Designing a nanobody against an acidic surface of a diphosphohydrolase domain

This site poses a problem of charge and water. Its helices and loops are crowded with carboxylates, mixed with a few hydrophobic side chains and an arginine, and a binder has to compensate for the water it strips from them. The target is a dATP/dGTP diphosphohydrolase N-terminal domain-containing protein, and the binder is a 115-residue nanobody. Nothing here is measured: both the structures and the binding outcomes are computational predictions.

Target sequence: MIRDSGDRQVFETGAVRDISAGKGRCDLMPLGVAAETMNGDEVLGCLAQYQENGDEVHLFNALITFMGDNYDTVEDAFLDLSVHFEEGAEKYGMGNWNGLPDWTFLSSAVRHYLKFKKGMADENHERAFMWNIVCLIAVLG

Starting nanobody: QLQLVESGGGLVQAGGSMRLSCAASRNDDLYEMGWHRQAPGKQRELVAKIRRSKIYYADSVKGRFTISRDNTKNTVYLQMNSLKVEDTAVYYCAAEYLGGSDYYWGQGTQVTVSS

Computed backbone of the complex, before any changes:
């Protein structure tokens, strides 16, 4: 279930997102240090490589690694992820994510990944992580 | 309508063991089953969950709790060993269909660990 703060941030494209102020800018942290601190975490390591050079292949590698760690098949992961896209369309309108700035996806993905690793269950952090990575890949293409 | 029925809770001394069971009321192909817990004054937290072959444990229970599933009976089990007072909580069974938007919950069973 996607949590909704009720407050929205509007970007130049007209796209909207929940307010990111006060949540921490996880995209501004050196993710390589975070990955090393977390015992060489492979998902964060892939995101650190993306952070360093902007190559979307590293986003694919992060996504595939995450899905392999947590789902029996990639198909299962995408079926589970589809619920997040449905909820997002209801909350923000269909295709809203397509107008969001790249940094918002990376920041949110890292935040949800860290919450997932902490075992937080206040929302579906697995879906939220995958959603942000998939959307980031899509807007970069 | 899917219903989840927990059993096996109660009172146990610290260091002891307890096994929880949860049966689904329908012969459905549930994808994920698991256990959450809520201690007084705290938010509900994930304890363990199981998909077909993938299992997750919260760090606080790794090595002490074991989740298992009997797919022929749509039943999930939680074996809790080396129990601590901080494991005291209401334990809720949870389940979800693949691609479903609803998360199904049992009524909860109290686990009380006394020192």
């Amino acid at each position: 279930m996607i949590r909704d703060s009720g407050d929205r941030q509007v970007f130049e494209t007209g796209a909207v997102r929940d307010i990111s102020a006060g949540k921490g800018r996880c995209d501004l942290m050196p993710l390589g240090v975070a990955a090393e601190t977390m015992n060489g975490d492979e998902v964060l390591g892939c995101l650190a490589q993306y952070q360093e050079n902007g190559d979307e292949v590293h986003l694919f590698n992060a996504l595939i690694t995450f899905m392999g760690d947590n789902y029996d098949t990639v198909e299962d992961a995408f079926l589970d992820l589809s619920v997040h896209f449905e909820e997002g369309a209801e909350k923000y309108g269909m295709g809203n994510w397509n107008g969001l700035p790249d940094w918002t996806f990376l920041s949110s993905a890292v935040r949800h990944y860290l919450k997932f690793k902490k075992g937080m269950a206040d929302e579906n952090h697995e879906r939220a992580f995958m959603w942000n990575i998939v959307c980031l890949i899509a807007v970069l293409g | 309508q899917l219903q989840l029925v927990e059993s096996g809770g109660g009172l146990v001394q610290a260091g002891g063991s307890m096994r929880l069971s949860c049966a689904a009321s329908r012969n459905d192909d549930l994808y994920e089953m698991g256990w959450h817990r809520q201690a007084p004054g705290k938010q509900r937290e994930l304890v363990a969950k199981i998909r077909r072959s993938k299992i997750y444990y919260a760090d606080s229970v790794k090595g002490r709790f074991t989740i298992s599933r009997d797919n022929t009976k749509n039943t999930v089990y939680l074996q809790m060993n080396s129990l601590k007072v901080e494991d005291t909580a209401v334990y809720y069974c949870a389940a979800e269909y693949l691609g479903g938007s609803d998360y199904y919950w049992g009524q909860g069973t109290q686990v009380t660990v006394s020192s």

Numbering is sequential along each chain, with no antibody scheme. Each design is made from the best so far, the incumbent, and compared with it. All swaps are in the binder.

1. G99I puts a branched side chain in CDR3, where Gly99 just grazes target Leu79 and Val83. The variant is predicted to perform far worse than the starting nanobody, which stays the incumbent. No reliable pose emerges, but the loop may need glycine's small size or backbone freedom.

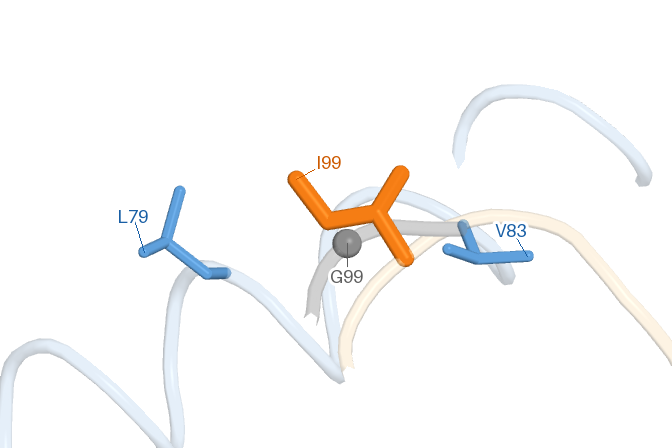
G99I beside target Leu79 and Val83, with the old residue gray, the new one orange and target residues blue. The close-ups each come from a single predicted structure, whose polar contacts are dashed; a bond that most other predictions lack is treated as absent in the text.

2. R51Y replaces a CDR2 arginine that forms a salt bridge with target Glu126, hydrogen bonds to the Asn70 backbone and rests on Tyr71. Swap it in and the nanobody ends up a much weaker predicted binder. Its placement is uncertain. Tyrosine could still pack, but it has no positive charge to offer Glu126.

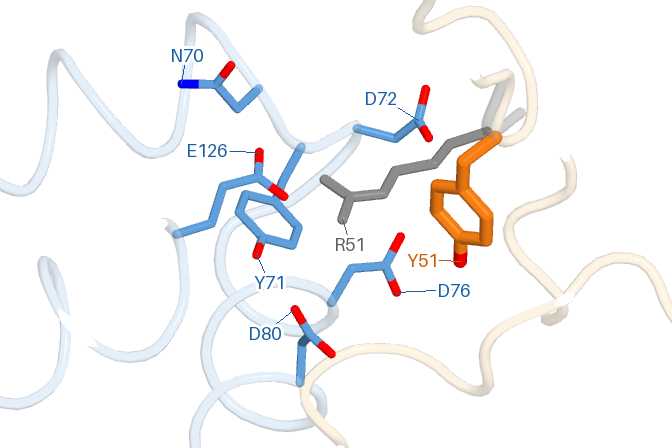
R51Y laid onto the earlier pose, with target Asn70, Tyr71, Asp72, Asp76, Asp80 and Glu126.

3. S53Y+G100W enlarges two small residues. Ser53 hydrogen bonds to target Asp72 through both backbone and side chain, while Gly100 brushes target Val83 and Arg127. Predicted affinity stands far below the incumbent's, with no dependable pose. Crowding is plausible, though either ring could be responsible.

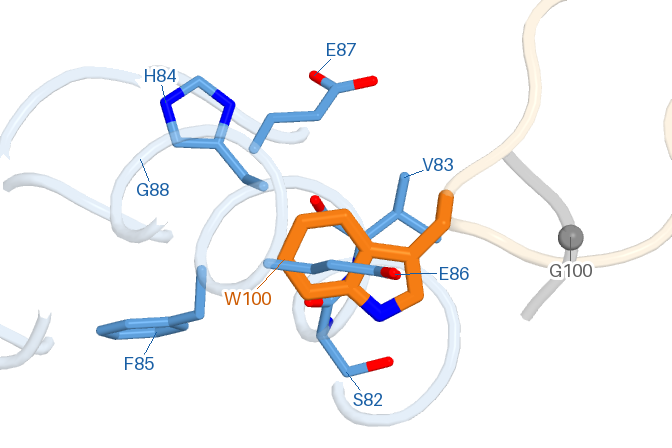
G100W laid onto the earlier pose, with target residues Ser82 through Gly88.

4. Y31F removes the hydroxyl from a CDR1 tyrosine lying against target Asp76. The modelled interaction is favored, and this design becomes the incumbent. Phe31 now meets target Tyr71 and Asp80 as well as Asp76, although binder Arg52 loses its backbone hydrogen bond to target Asp72. The plain ring probably seats more fully, enough to repay that loss.

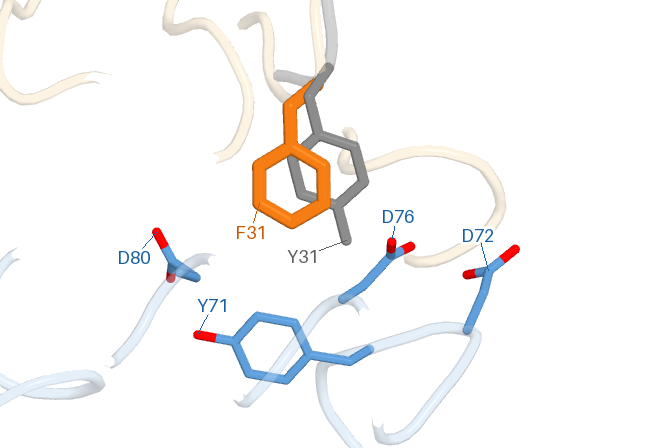
Y31F with target Tyr71, Asp72, Asp76 and Asp80.

5. S101P constrains CDR3 at a serine that only skims target Val83 and Glu87. With it in place, the binder roughly matches the incumbent in predicted binding, and Ser101 stays. Proline makes the same faint contacts, suggesting that the serine hydroxyl contributes little.

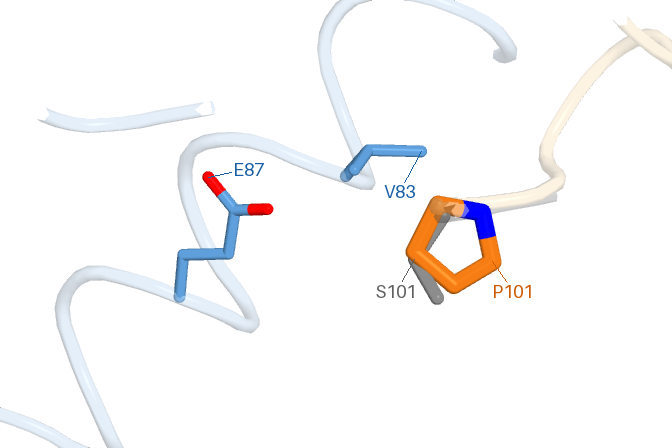
S101P near target Val83 and Glu87.

6. Y56F takes the hydroxyl off a CDR2 tyrosine that, in the incumbent, leans on target Phe116. The swap favors computed binding and is carried forward with Y31F. Phe56 lies against target Asn70. Tyr56 hydrogen bonds to the target Gly119 backbone in the starting model but no longer does after Y31F, so removing an unpartnered hydroxyl may make the ring cheaper to bury.

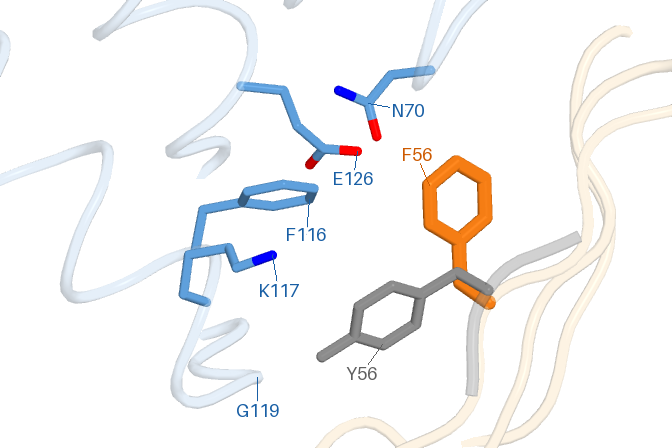
Y56F among target Asn70, Phe116, Lys117, Gly119 and Glu126.

7. S53T adds a methyl group to the serine that hydrogen bonds to target Asp72. The variant is predicted to perform on par with the incumbent and is not kept. Thr53 preserves the backbone and side-chain bonds and adds packing against Asp72, apparently too little to matter alone.

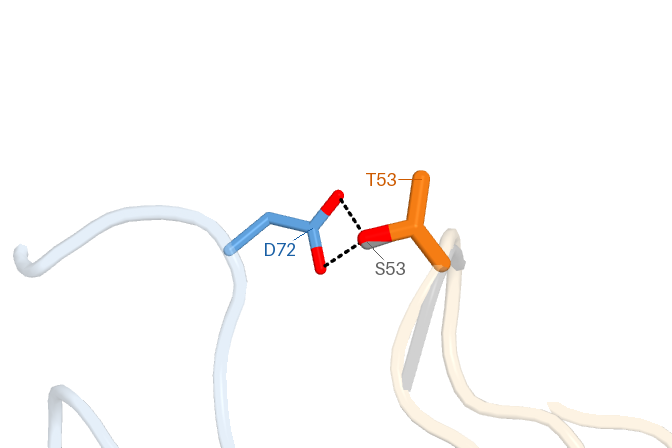
S53T beside target Asp72.

8. E96M neutralizes a CDR3 glutamate that pairs with target Arg127 but also sits near the like charge of Asp80. Swap it in and the nanobody is expected to bind much like the incumbent, so Glu96 stays. Met96 makes only glancing contact with target Asp80, Asn124 and Arg127, while the binder's Gly100 backbone gains a hydrogen bond to Arg127. That bond and the relief of repulsion may offset the lost salt bridge.

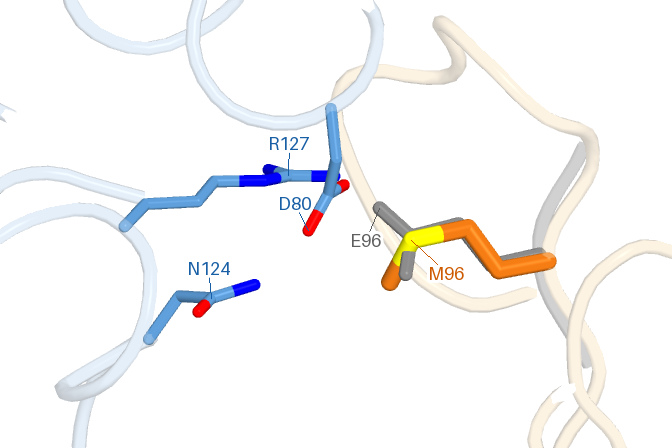
E96M with target Asp80, Asn124 and Arg127.

9. G99K+S101N changes two lightly engaged residues, Gly99 near target Leu79 and Val83, and Ser101 near target Val83 and Glu87. Computed affinity falls far below the incumbent's. Asn101 packs against both its neighbors and hydrogen bonds to Glu87, and the binder's Gly100 backbone bonds to target Arg127. However, Lys99 hardly reaches Val83, and binder Leu98 loses its contact with target Asp76. The contacts don't explain so large a drop, though losing Gly99 is a suspect shared with the first design.

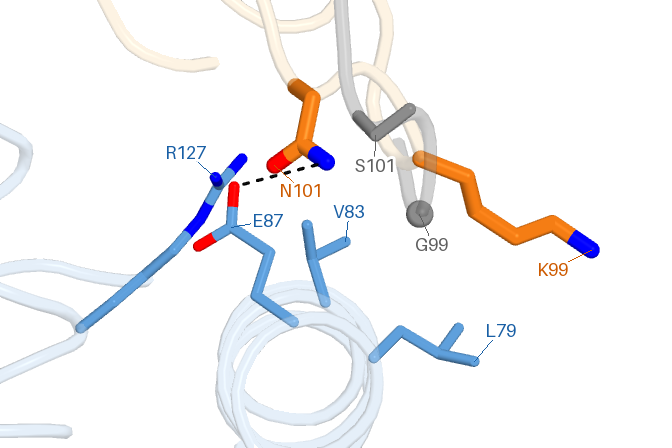
G99K+S101N with target Leu79, Val83, Glu87 and Arg127.

10. F31S+S53T removes the ring covering target Tyr71, Asp76 and Asp80, and again replaces the serine bonded to target Asp72. With both swaps in place, the binder is predicted to underperform the incumbent by a wide margin, and it cannot be placed reliably. Since S53T alone is neutral, the lost Phe31 packing is the likely cause.

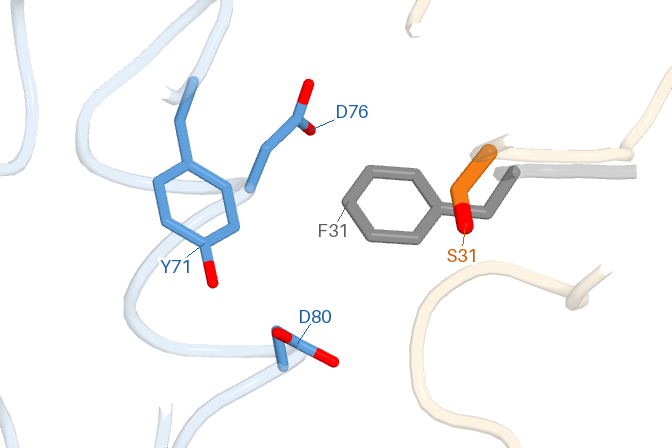
F31S with target Tyr71, Asp76 and Asp80.

11. R51N+R52N shortens and neutralizes adjacent arginines. Arg51 engages target Asn70, Tyr71 and Glu126, while Arg52 lies along target Asp72 and forms a salt bridge with Asp76. The pair strongly disfavors predicted binding and leaves no trustworthy pose. Asparagine probably lacks the reach and charge these carboxylates call for, but the two effects cannot be separated.

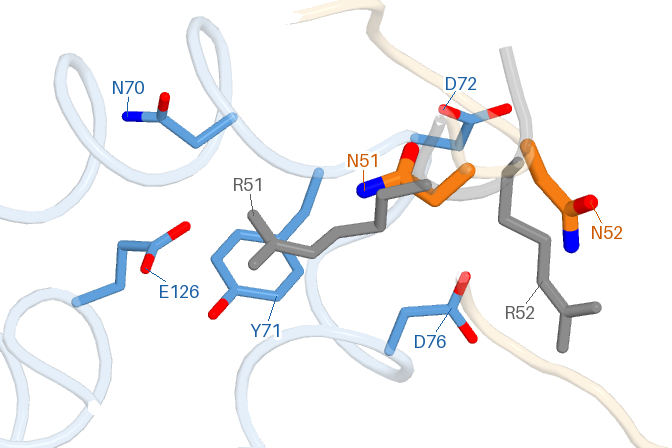
R51N+R52N laid onto the earlier pose, with target Asn70, Tyr71, Asp72, Asp76 and Glu126.

12. R52S+F56Y removes the arginine paired with target Asp76 and restores the hydroxyl on the ring touching target Asn70. In the model, this variant performs far worse than the incumbent and has no settled pose. F56Y undoes an earlier gain and R52S gives up a salt bridge, so both may contribute.

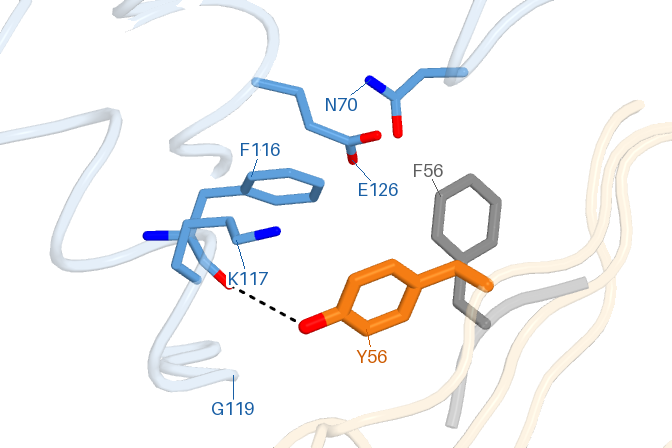
F56Y among target Asn70, Phe116, Lys117, Gly119 and Glu126.

13. R51I puts a branched hydrocarbon in place of the arginine linking target Asn70, Tyr71 and Glu126. The nanobody ends up a far weaker predicted binder, without a credible pose. Neither an aromatic nor an aliphatic side chain can stand in here, which suggests that arginine's charge and hydrogen bonding matter beyond its bulk.

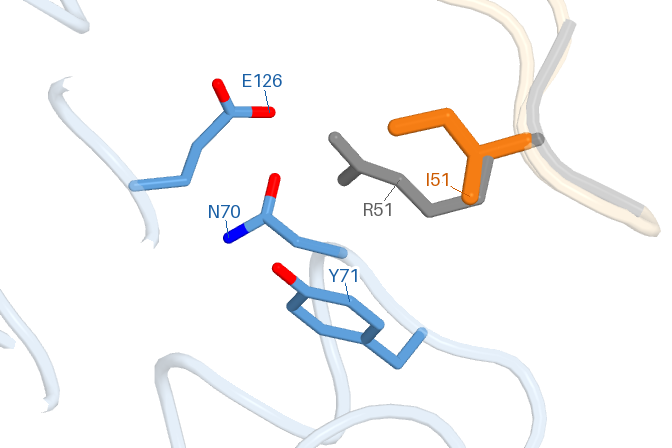
R51I laid onto the earlier pose, with target Asn70, Tyr71 and Glu126.

14. S53T+G100S slightly enlarges both the serine bonded to target Asp72 and the glycine skirting target Val83 and Arg127. Predicted affinity stands above the incumbent's, and both swaps are carried forward. Thr53 keeps the hydrogen bonds and adds packing against Asp72, while Ser100 touches its neighbors as lightly as glycine does. Because S53T alone is neutral, the gain seems to need Ser100, by itself or together with Thr53. The contacts don't show why, though serine may steady the loop.

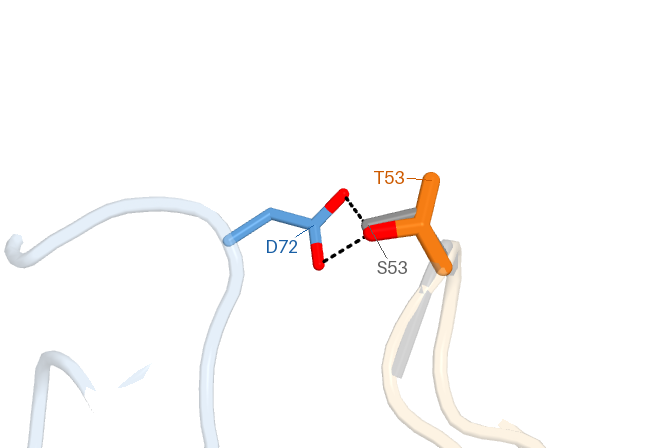
S53T next to target Asp72.

15. T53A trims the threonine that hydrogen bonds to and packs against target Asp72. The modelled interaction is disfavored, so Thr53 stays. Ala53 retains only the backbone hydrogen bond. With serine and threonine about equal earlier, the missing hydroxyl is the likeliest reason.

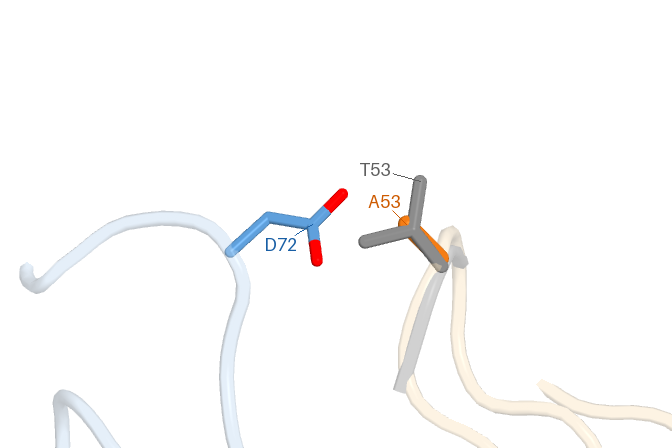
T53A beside target Asp72.

16. K54S+L98F alters CDR2 and CDR3 together. Lys54 runs along target Asp69, Asn70 and Tyr71 and hydrogen bonds to the Gly68 backbone, while Leu98 sits on target Asp76, Leu79 and Asp80. With these swaps, the binder is expected to fall far short of the incumbent, and no convincing pose emerges. Serine may be too short to follow the target loop, phenylalanine may fit the helix poorly, or both.

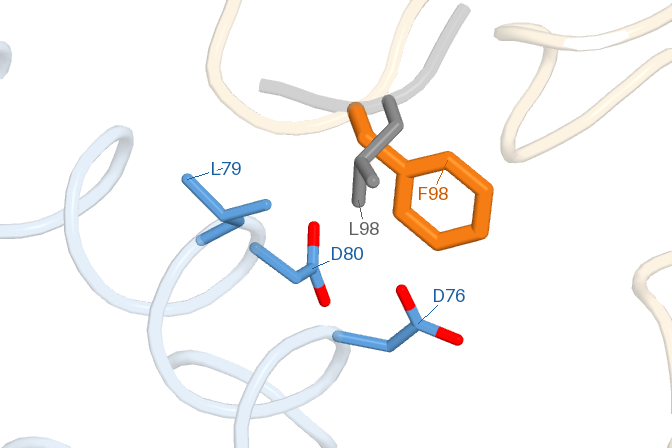
L98F with target Asp76, Leu79 and Asp80.

The best overall is design 14, carrying Y31F+S53T+Y56F+G100S. It is predicted to bind far better than the starting nanobody, with moderate confidence in the modelled interface.

Final sequence: QLQLVESGGGLVQAGGSMRLSCAASRNDDLFEMGWHRQAPGKQRELVAKIRRTKIFYADSVKGRFTISRDNTKNTVYLQMNSLKVEDTAVYYCAAEYLGSSDYYWGQGTQVTVSS

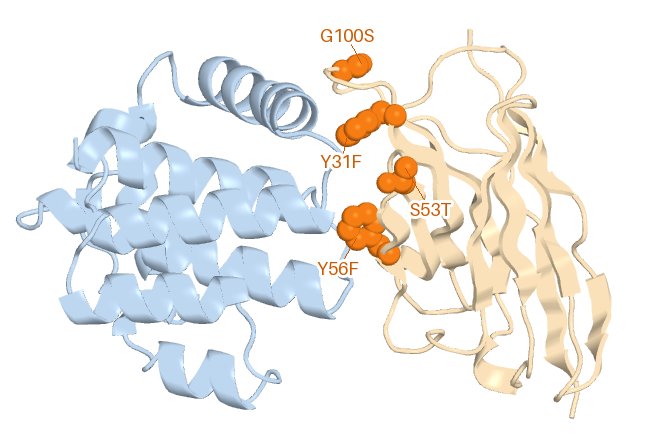
The whole final complex, with the target pale blue, the binder pale orange and side chains that differ from the start as orange spheres.

For this target, the predictions favor a positively charged CDR2. Binder Arg51, paired with target Glu126, has the clearest support. Arg52 reaches target Asp76 and Lys54 follows the target backbone near Gly68, but both are changed only alongside other swaps. Binder Lys49 also pairs with Glu126 and is untested. Position 53 does best with a small hydroxyl-bearing side chain for target Asp72.

Around that polar core, the predictions prefer phenylalanine to tyrosine at binder positions 31 and 56, the first against target Tyr71, Asp76 and Asp80, the second against target Asn70 and Phe116 in the final model. In CDR3 they favor keeping Gly99 and, less certainly, Leu98, with Ser100 accompanying Thr53. Met96 and Pro101 are tolerated without benefit. The changes to avoid are stripping charge from CDR2, shrinking residue 31, putting a large side chain at 99, and adding bulky rings at 53 and 100 together.